# Walking a nanobody across the helical face of an ACB domain: edits and predicted effects

The surface in question is a helical face with two loops at its edge. It offers a greasy strip, several lysines and some exposed loop backbone. The target is an ACB domain-containing protein from Pleosporineae, a family best known for binding acyl-CoA esters, and the binder is a nanobody. All structures and binding outcomes here were computed; none was measured in a lab.

Target sequence: MPGAKYTETYKKVSAMGEKLKAAGKQGPSNDEQLHLYAYAKVAEGKDFSEAKKPGMFDLAGKAKYNKWKEVVEANTSAKEAEDKYVELGEQLLAKHDN

Starting nanobody: QVQLQESGGGLEQPGGSLRLSCATSGVISRLLAIGWYRQAPGKQRELVATFRLGLPIYYADFVEGRFTISRDNAKNTVYLQMNGLRPEDTAVYYCHAYRLWFIGDGGDNYWGQGTQVTVSS

The predicted pose of the binder on its target:
């Protein structure tokens, strides 16, 4: 079960994302978004062996699946993923000044 | 949000040409895909041609060299040059953009309102 700091950061980052999307702003880079996605999956203990394989033309799903696989294959622990999510999330919150 | 506005549709004779334009509000170099779909009466919407980030341009088999997709990044505009038009090309043509978004398992799709292309027999 993820810790309180991760949970707080996840909520803030999600809210930031919704505000940026509503305002039509670009927000985090594609790579930053992929890392947020992948670290969240691993931090929450999601089992990559049960991940839905993306369809042939689903570029976003494919990128997300591949980044999640990369984080898993690097032997990233759930706790390490929490810490990396928080670090990246806090940087993005500071940068995108909502 | 990414906003898409198509133009350039109309009525044409078989063998004729049309150029469709799609003006976007977003920077097209960051999108995962931007291109064209079409939907003929009674048929499902189908992909015609699209740019894909980091991949070659995709053309559906039925295009067979008759259509060319292009873009002007400075104007944030994507074009579909349609040559050798046939009655079966009659459809509403939609501009489509696809972007990455970190929430959820997929991406976000954006569609224009469509522009009618009619090729008389």

In the starting model, CDR3 does most of the work. The binder's L100 sits among the target's N30, Q33, L34, A60 and K64, and F102 lies against V13, G17, Q33 and L36. D105 pairs with K41 and hydrogen-bonds to Y37, while D108 pairs with K21. From CDR1, L32 covers L59 and A60, and R30 reaches the Q26–G27 loop. Each step below was compared with the reference, meaning the best design so far.

## Step 1: L32A/W101F/I103L

The L32A/W101F/I103L variant's predicted affinity for the target decreased sharply, so the reference stayed put. In the reference, L32 (CDR1) covered the target's L59 and A60, W101 (CDR3) lay on G17 and K21, and I103 (CDR3) touched S14. The model found no trustworthy placement for the variant, so its new contacts can't be read. Alanine at 32 offers less greasy surface, which may have contributed, but the three edits can't be separated.

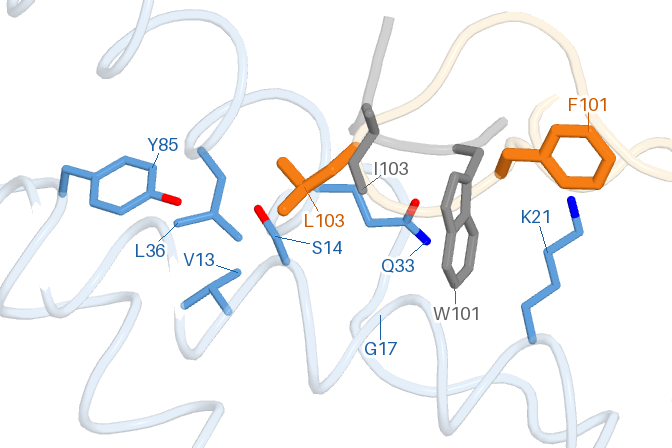
Close-up of W101F and I103L, with the old side chains gray, the new ones orange, and target residues including S14, G17, K21 and Q33 blue. Only one of the repeated predictions is pictured each time, with dashes for its possible hydrogen bonds; the text follows the consensus of the predictions, so the two can differ.

## Step 2: Y58D/Y98E/D108S

Summary line: Y58D/Y98E/D108S and binding to the target. Predicted direction: none, and the edits were not kept. Y58 (CDR2) had only grazed the target's F57, and D58 made no lasting contact. In CDR3, Y98 had hydrogen-bonded to D58 and covered L59 and A60. E98 kept L59 and bonded to A60's backbone, but sat near D58, where two negative charges should repel. S108 gave up the salt bridge to K21. Gains and losses may have roughly cancelled.

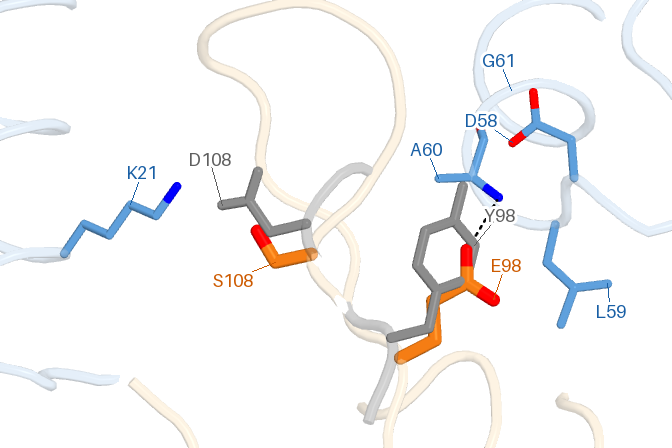
Close-up of Y98E and D108S, with the target's K21, D58, L59, A60 and G61 drawn.

## Step 3: L32M/F102G/G107R

When L32M/F102G/G107R was introduced into the reference, predicted binding to the target declined steeply, and the reference was unchanged. L32 had covered the target's L59 and A60. F102 had filled the space by V13, G17, Q33 and L36, and G107 (CDR3) had skimmed A60. No reliable pose emerged for the variant. Glycine has no side chain to replace the phenylalanine ring, a likely part of the loss, though M32 and R107 changed at the same time.

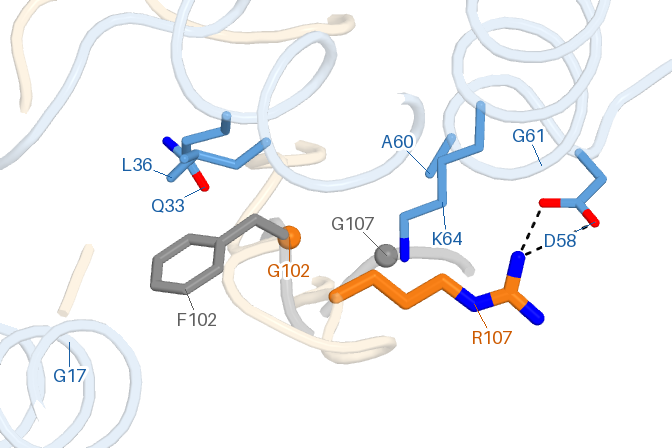
Close-up of F102G and G107R, with target residues including G17, Q33, L36 and A60 drawn.

## Step 4: G54D/Y98Q/W101A

The G54D/Y98Q/W101A variant's predicted affinity for the target increased, and all three edits were carried forward. D54 (CDR2) made no lasting contact, just like G54. Q98 swapped the tyrosine's bond to the target's D58 for side-chain hydrogen bonds to the backbone of F57, L59 and A60, while still resting on L59. A101 lost the tryptophan's packing on G17 and K21 but kept the backbone bond to K64. Elsewhere, the binder's L47 and Y58 settled onto F57 and F102 reached P28, though F102 lost L36 and its backbone bond to Q33. Glutamine's polar side chain suits exposed backbone, which may be part of the gain.

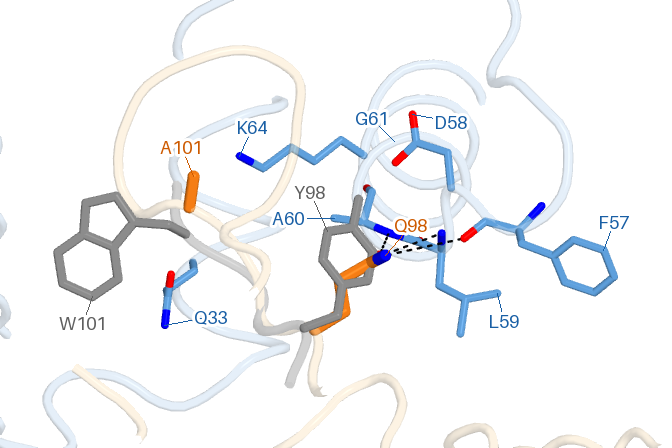
Close-up of Y98Q and W101A, with target residues including F57, D58, L59, A60 and K64 drawn.

## Step 5: L32S/Y58F/R99M

Summary line: L32S/Y58F/R99M and binding to the target. Predicted direction: strongly downward, with the reference kept. S32 only brushed the target's N30 and A60, where L32 had covered L59 and A60. F58 still lay on F57. In CDR3, M99 lost the side-chain hydrogen bond R99 had made to Q26's backbone. New CDR1 contacts with S29 and N30 did not make up the difference. Serine is small and polar, a poor stand-in for leucine on a greasy patch, and methionine can't replace arginine's hydrogen bond; either could have contributed.

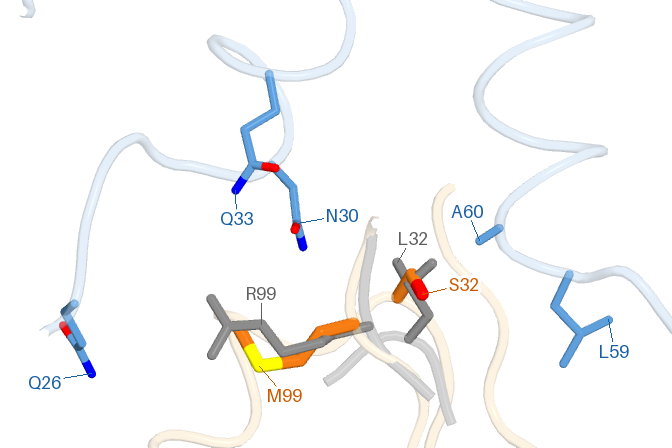
Close-up of L32S and R99M, with the target's Q26, N30, Q33, L59 and A60 drawn.

## Step 6: F102I/G104N/D108E

When F102I/G104N/D108E was introduced into the reference, predicted binding to the target fell heavily, so none of it was adopted. I102 still touched the target's G17, P28 and Q33 but lost V13. N104 (CDR3) lost the backbone hydrogen bond G104 had made to K64. E108 held the salt bridge to K21. The binder's D105, itself unedited, also lost both Y37 and K41. Losing that charge pair probably hurt, but which edit caused it is unclear.

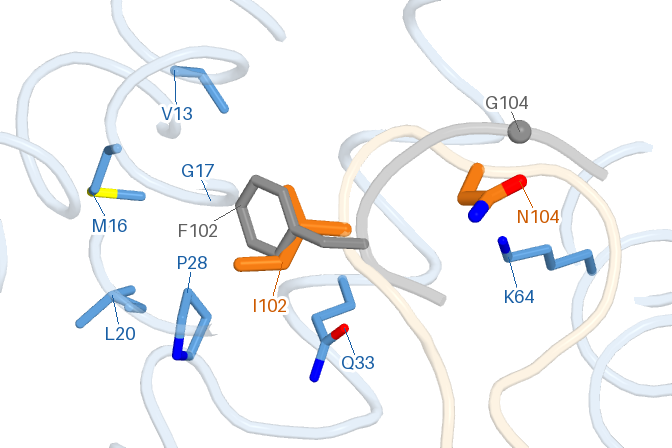
Close-up of F102I and G104N, with target residues including V13, G17, P28, Q33 and K64 drawn.

## Step 7: Y58M/R99K/G104D

The Y58M/R99K/G104D variant's predicted affinity for the target decreased, and the reference stood. M58 still rested on the target's F57, and D104 kept its backbone bond to K64. K99, however, merely skimmed A60 and lost R99's hydrogen bond to Q26's backbone. The binder's L47 also came off F57, while F102 regained L36. Lysine keeps the positive charge, so the missing hydrogen bond is a more likely factor than charge, though not an isolated one.

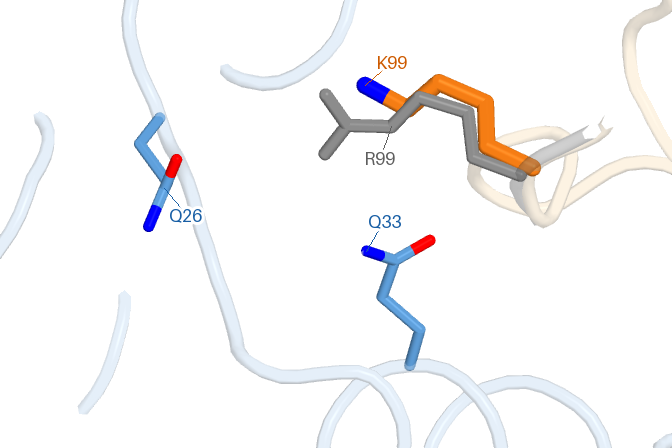
Close-up of R99K, with the target's Q26 and Q33 drawn.

## Step 8: Q98Y/L100G/F102D

Summary line: Q98Y/L100G/F102D and binding to the target. Predicted direction: steeply downward; nothing was carried over. This put tyrosine back at 98 in place of the glutamine that bonded to the target's 57–60 stretch. It also removed L100 from its pocket of N30, Q33, L34, A60 and K64, and F102 from V13, G17, P28 and Q33. The model gave no dependable pose. Stripping two greasy side chains from CDR3, one of them for a charged group, is a plausible cause.

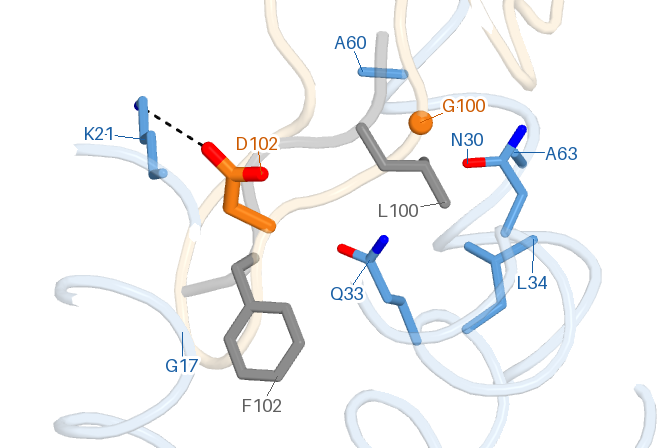
Close-up of L100G and F102D, with target residues including G17, N30, Q33, L34 and A60 drawn.

## Step 9: V27F/L55F/L100S

When V27F/L55F/L100S was introduced into the reference, predicted binding to the target dropped sharply, and the reference remained. V27 (CDR1) had rested on the target's Q26, L55 (CDR2) had grazed L59, and L100 had filled its pocket. The variant had no dependable pose, so the two new phenylalanines can't be judged. Small, polar serine would fill the leucine's pocket poorly, which may explain some of the drop.

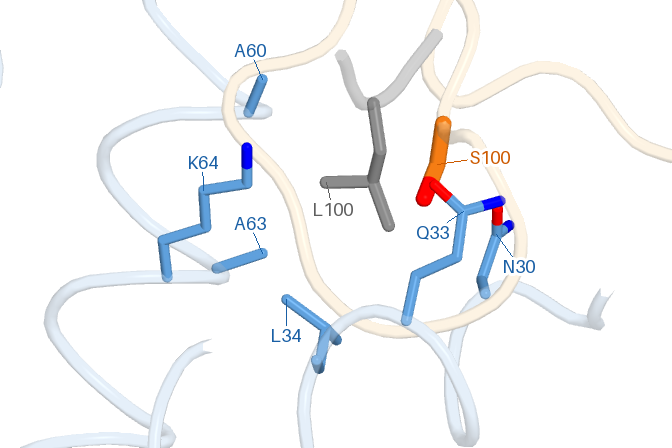
Close-up of L100S, with the variant laid onto the earlier design's pose and target residues including N30, Q33, L34, A60 and K64 drawn.

## Step 10: L55V/Y58V/G104E

The L55V/Y58V/G104E variant's predicted affinity for the target decreased, leaving the reference in place. V55 lost even the light touch on the target's L59, and V58 no longer reached F57. E104 kept the backbone bond to K64 but brought its negative charge near E18. The binder's L47 also left F57 and R99 lost Q26, while F102 gained L36. Valine's smaller side chain probably explains the lost contact at 58; its share of the decline is unknown.

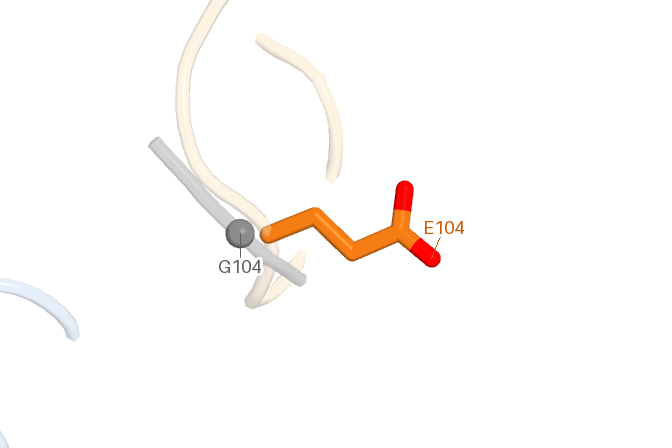
Close-up of G104E, with no target residue close enough to be drawn.

## Step 11: L100Y/A101Q/D108V

Summary line: L100Y/A101Q/D108V and binding to the target. Predicted direction: far downward, so the reference was untouched. L100 had sat among the target's N30, Q33, L34, A60 and K64, A101 had made a backbone bond to K64, and D108 had paired with K21. No trustworthy pose came back. Tyrosine is bulkier than leucine and may not fit the same pocket, while valine can't form a salt bridge. The edits can't be told apart.

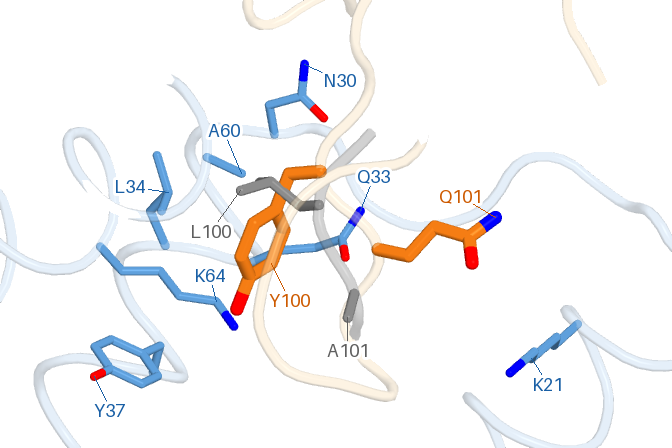
Close-up of L100Y and A101Q, with target residues including N30, Q33, L34, A60 and K64 drawn.

## Step 12: R52I/L100T/G104Y

When R52I/L100T/G104Y was introduced into the reference, predicted binding to the target declined severely, and no edit was kept. The whole pose shifted. I52 (CDR2) held the target's L59 and added K62, but T100 only brushed N30, Q33 and A60. Y104 lay on G17 and K21 and lost the backbone bond to K64. R30 also lost its bonds to G27 and P28. A bulky ring replacing glycine may have helped displace the loop, though L100T is an equally open suspect.

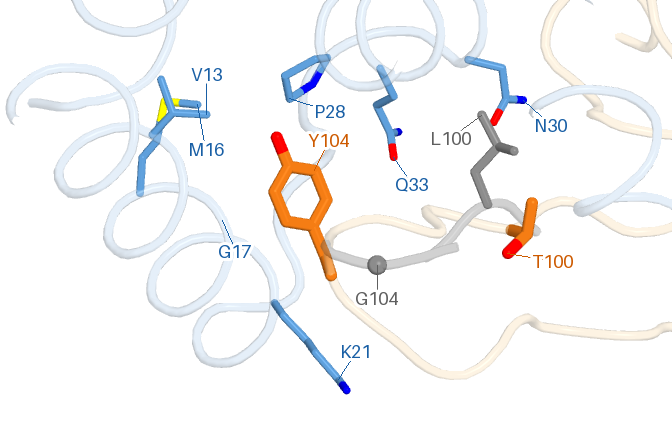
Close-up of L100T and G104Y, with target residues including G17, K21, P28, N30 and Q33 drawn.

## Step 13: R30S/L32N/Y58V

The R30S/L32N/Y58V variant's predicted affinity for the target decreased greatly, and the reference held. R30 (CDR1) had used its side chain to hydrogen-bond the backbone of the target's Q26, G27 and P28. L32 had covered L59 and A60, and Y58 had lain on F57. The variant's pose was unreliable. Serine is too short to replace arginine's reach, and asparagine is polar where leucine was greasy, so both are reasonable suspects.

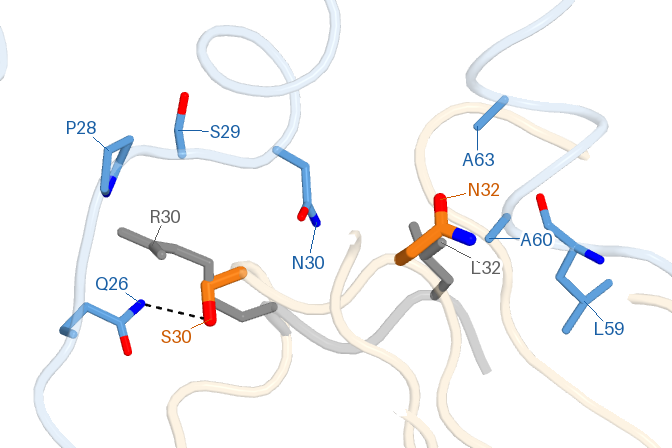
Close-up of R30S and L32N, with target residues including Q26, P28, N30, L59 and A60 drawn.

## Step 14: I28L/A33G/I103V

Summary line: I28L/A33G/I103V and binding to the target. Predicted direction: upward, and all three edits joined the reference. L28 (CDR1) made no lasting contact, as before. G33 (CDR1) grazed the target's L59 just as A33 had, and V103 still rested on S14. With the contacts essentially unchanged, they don't explain the gain.

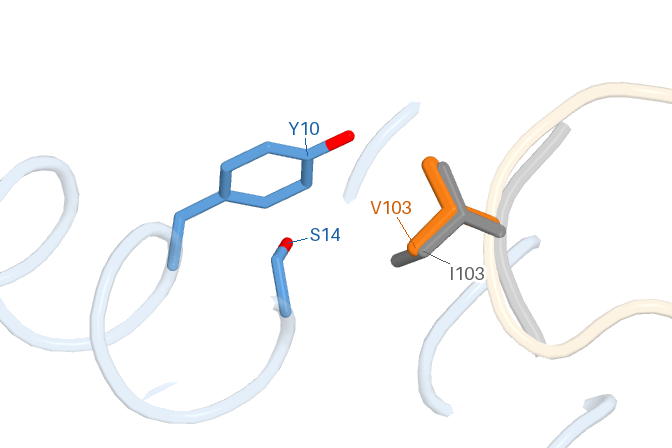
Close-up of I103V, with the target's Y10 and S14 drawn.

## Step 15: L31F/L53R/L55G

When L31F/L53R/L55G was introduced into the reference, predicted binding to the target improved, and the edits were carried forward. F31 (CDR1) made no steady contact, R53 (CDR2) grazed the target's N30 as L53 had, and G55 gave up a faint touch on K62. The one clear gain was indirect: the binder's unedited R52 now also lay on F57. That may help, but the contacts give no full account.

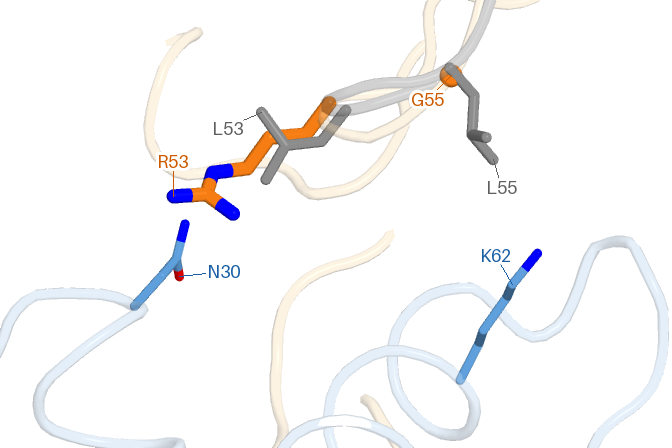
Close-up of L53R and L55G, with the target's N30 and K62 drawn.

## Step 16: S29Y/Y58H/G104A

The S29Y/Y58H/G104A variant's predicted affinity for the target decreased, so the reference was retained. Y29 (CDR1) skimmed the target's N30 as S29 had, H58 still lay on F57, and A104 kept its backbone bond to K64. The changes came elsewhere: V27 and R99 both lost Q26, and R52 ended up near K62, a like charge. D54 did gain a salt bridge with K62. The lost loop contacts may outweigh that gain, but no single edit can be blamed.

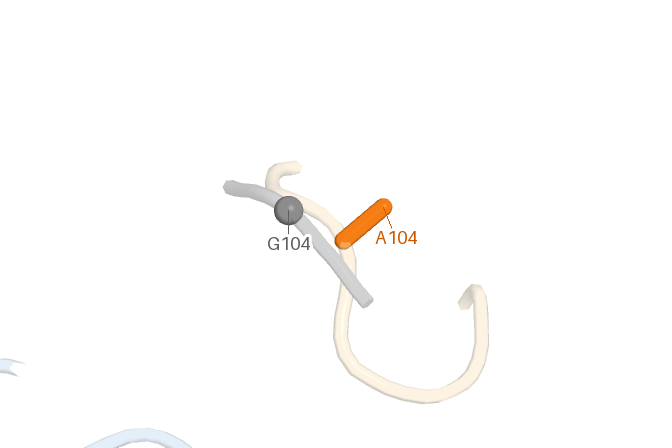
Close-up of G104A, with no target residue close enough to be drawn.

## The overall best

The best design was the reference from step 15, combining the edits of steps 4, 14 and 15. It was predicted to bind far better than the start, with a confident modelled interface.

Final nanobody: QVQLQESGGGLEQPGGSLRLSCATSGVLSRFLGIGWYRQAPGKQRELVATFRRDGPIYYADFVEGRFTISRDNAKNTVYLQMNGLRPEDTAVYYCHAQRLAFVGDGGDNYWGQGTQVTVSS

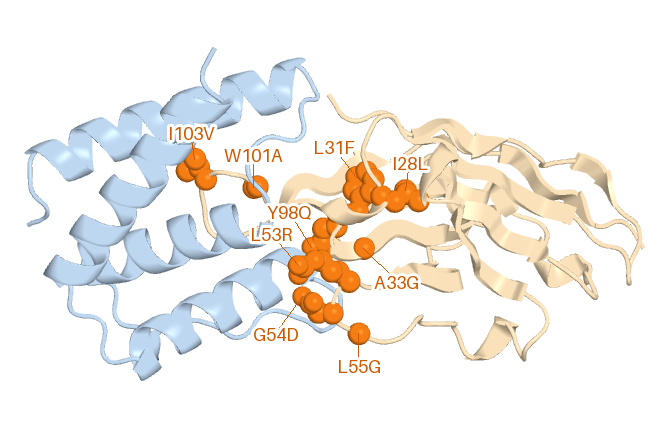
The whole final complex, with the target pale blue, the binder pale orange, and the side chains that differ from the start shown as orange spheres.

## What this target wants from a binder

The predictions favor a greasy CDR3 core. Position 100 wants leucine for the pocket formed by the target's N30, Q33, L34, A60 and K64: glycine, serine, tyrosine and threonine all appeared in variants that fell sharply. Position 102 wants phenylalanine against V13, G17 and Q33; glycine, isoleucine and aspartate fared no better. In CDR1, leucine at 32 suits L59 and A60, and alanine, methionine, serine and asparagine all came with large losses. Every one of these swaps had companions, so the patterns are suggestive rather than proven.

Around that core, the predictions favor side chains that hydrogen-bond to exposed target backbone: arginine at 30 and 99 for the loop starting at Q26, and glutamine at 98 for F57, L59 and A60. Aspartate at 105 matches K41 and Y37, though it was never edited directly. Aspartate at 108 pairs with K21, but a variant without that pair held level, so it looks less critical.

Keep glycine at 104. Asparagine, aspartate, glutamate, tyrosine and alanine there all came with losses, even when the backbone bond to K64 survived. At 58, a side chain that can rest on F57 seems sensible, but the evidence is thin. Position 101 tolerated the loss of tryptophan's bulk in a variant that improved, so more contact is not automatically better. Above all, avoid trimming or adding polarity to the greasy core, and avoid placing negative charge near the target's D58 or E18.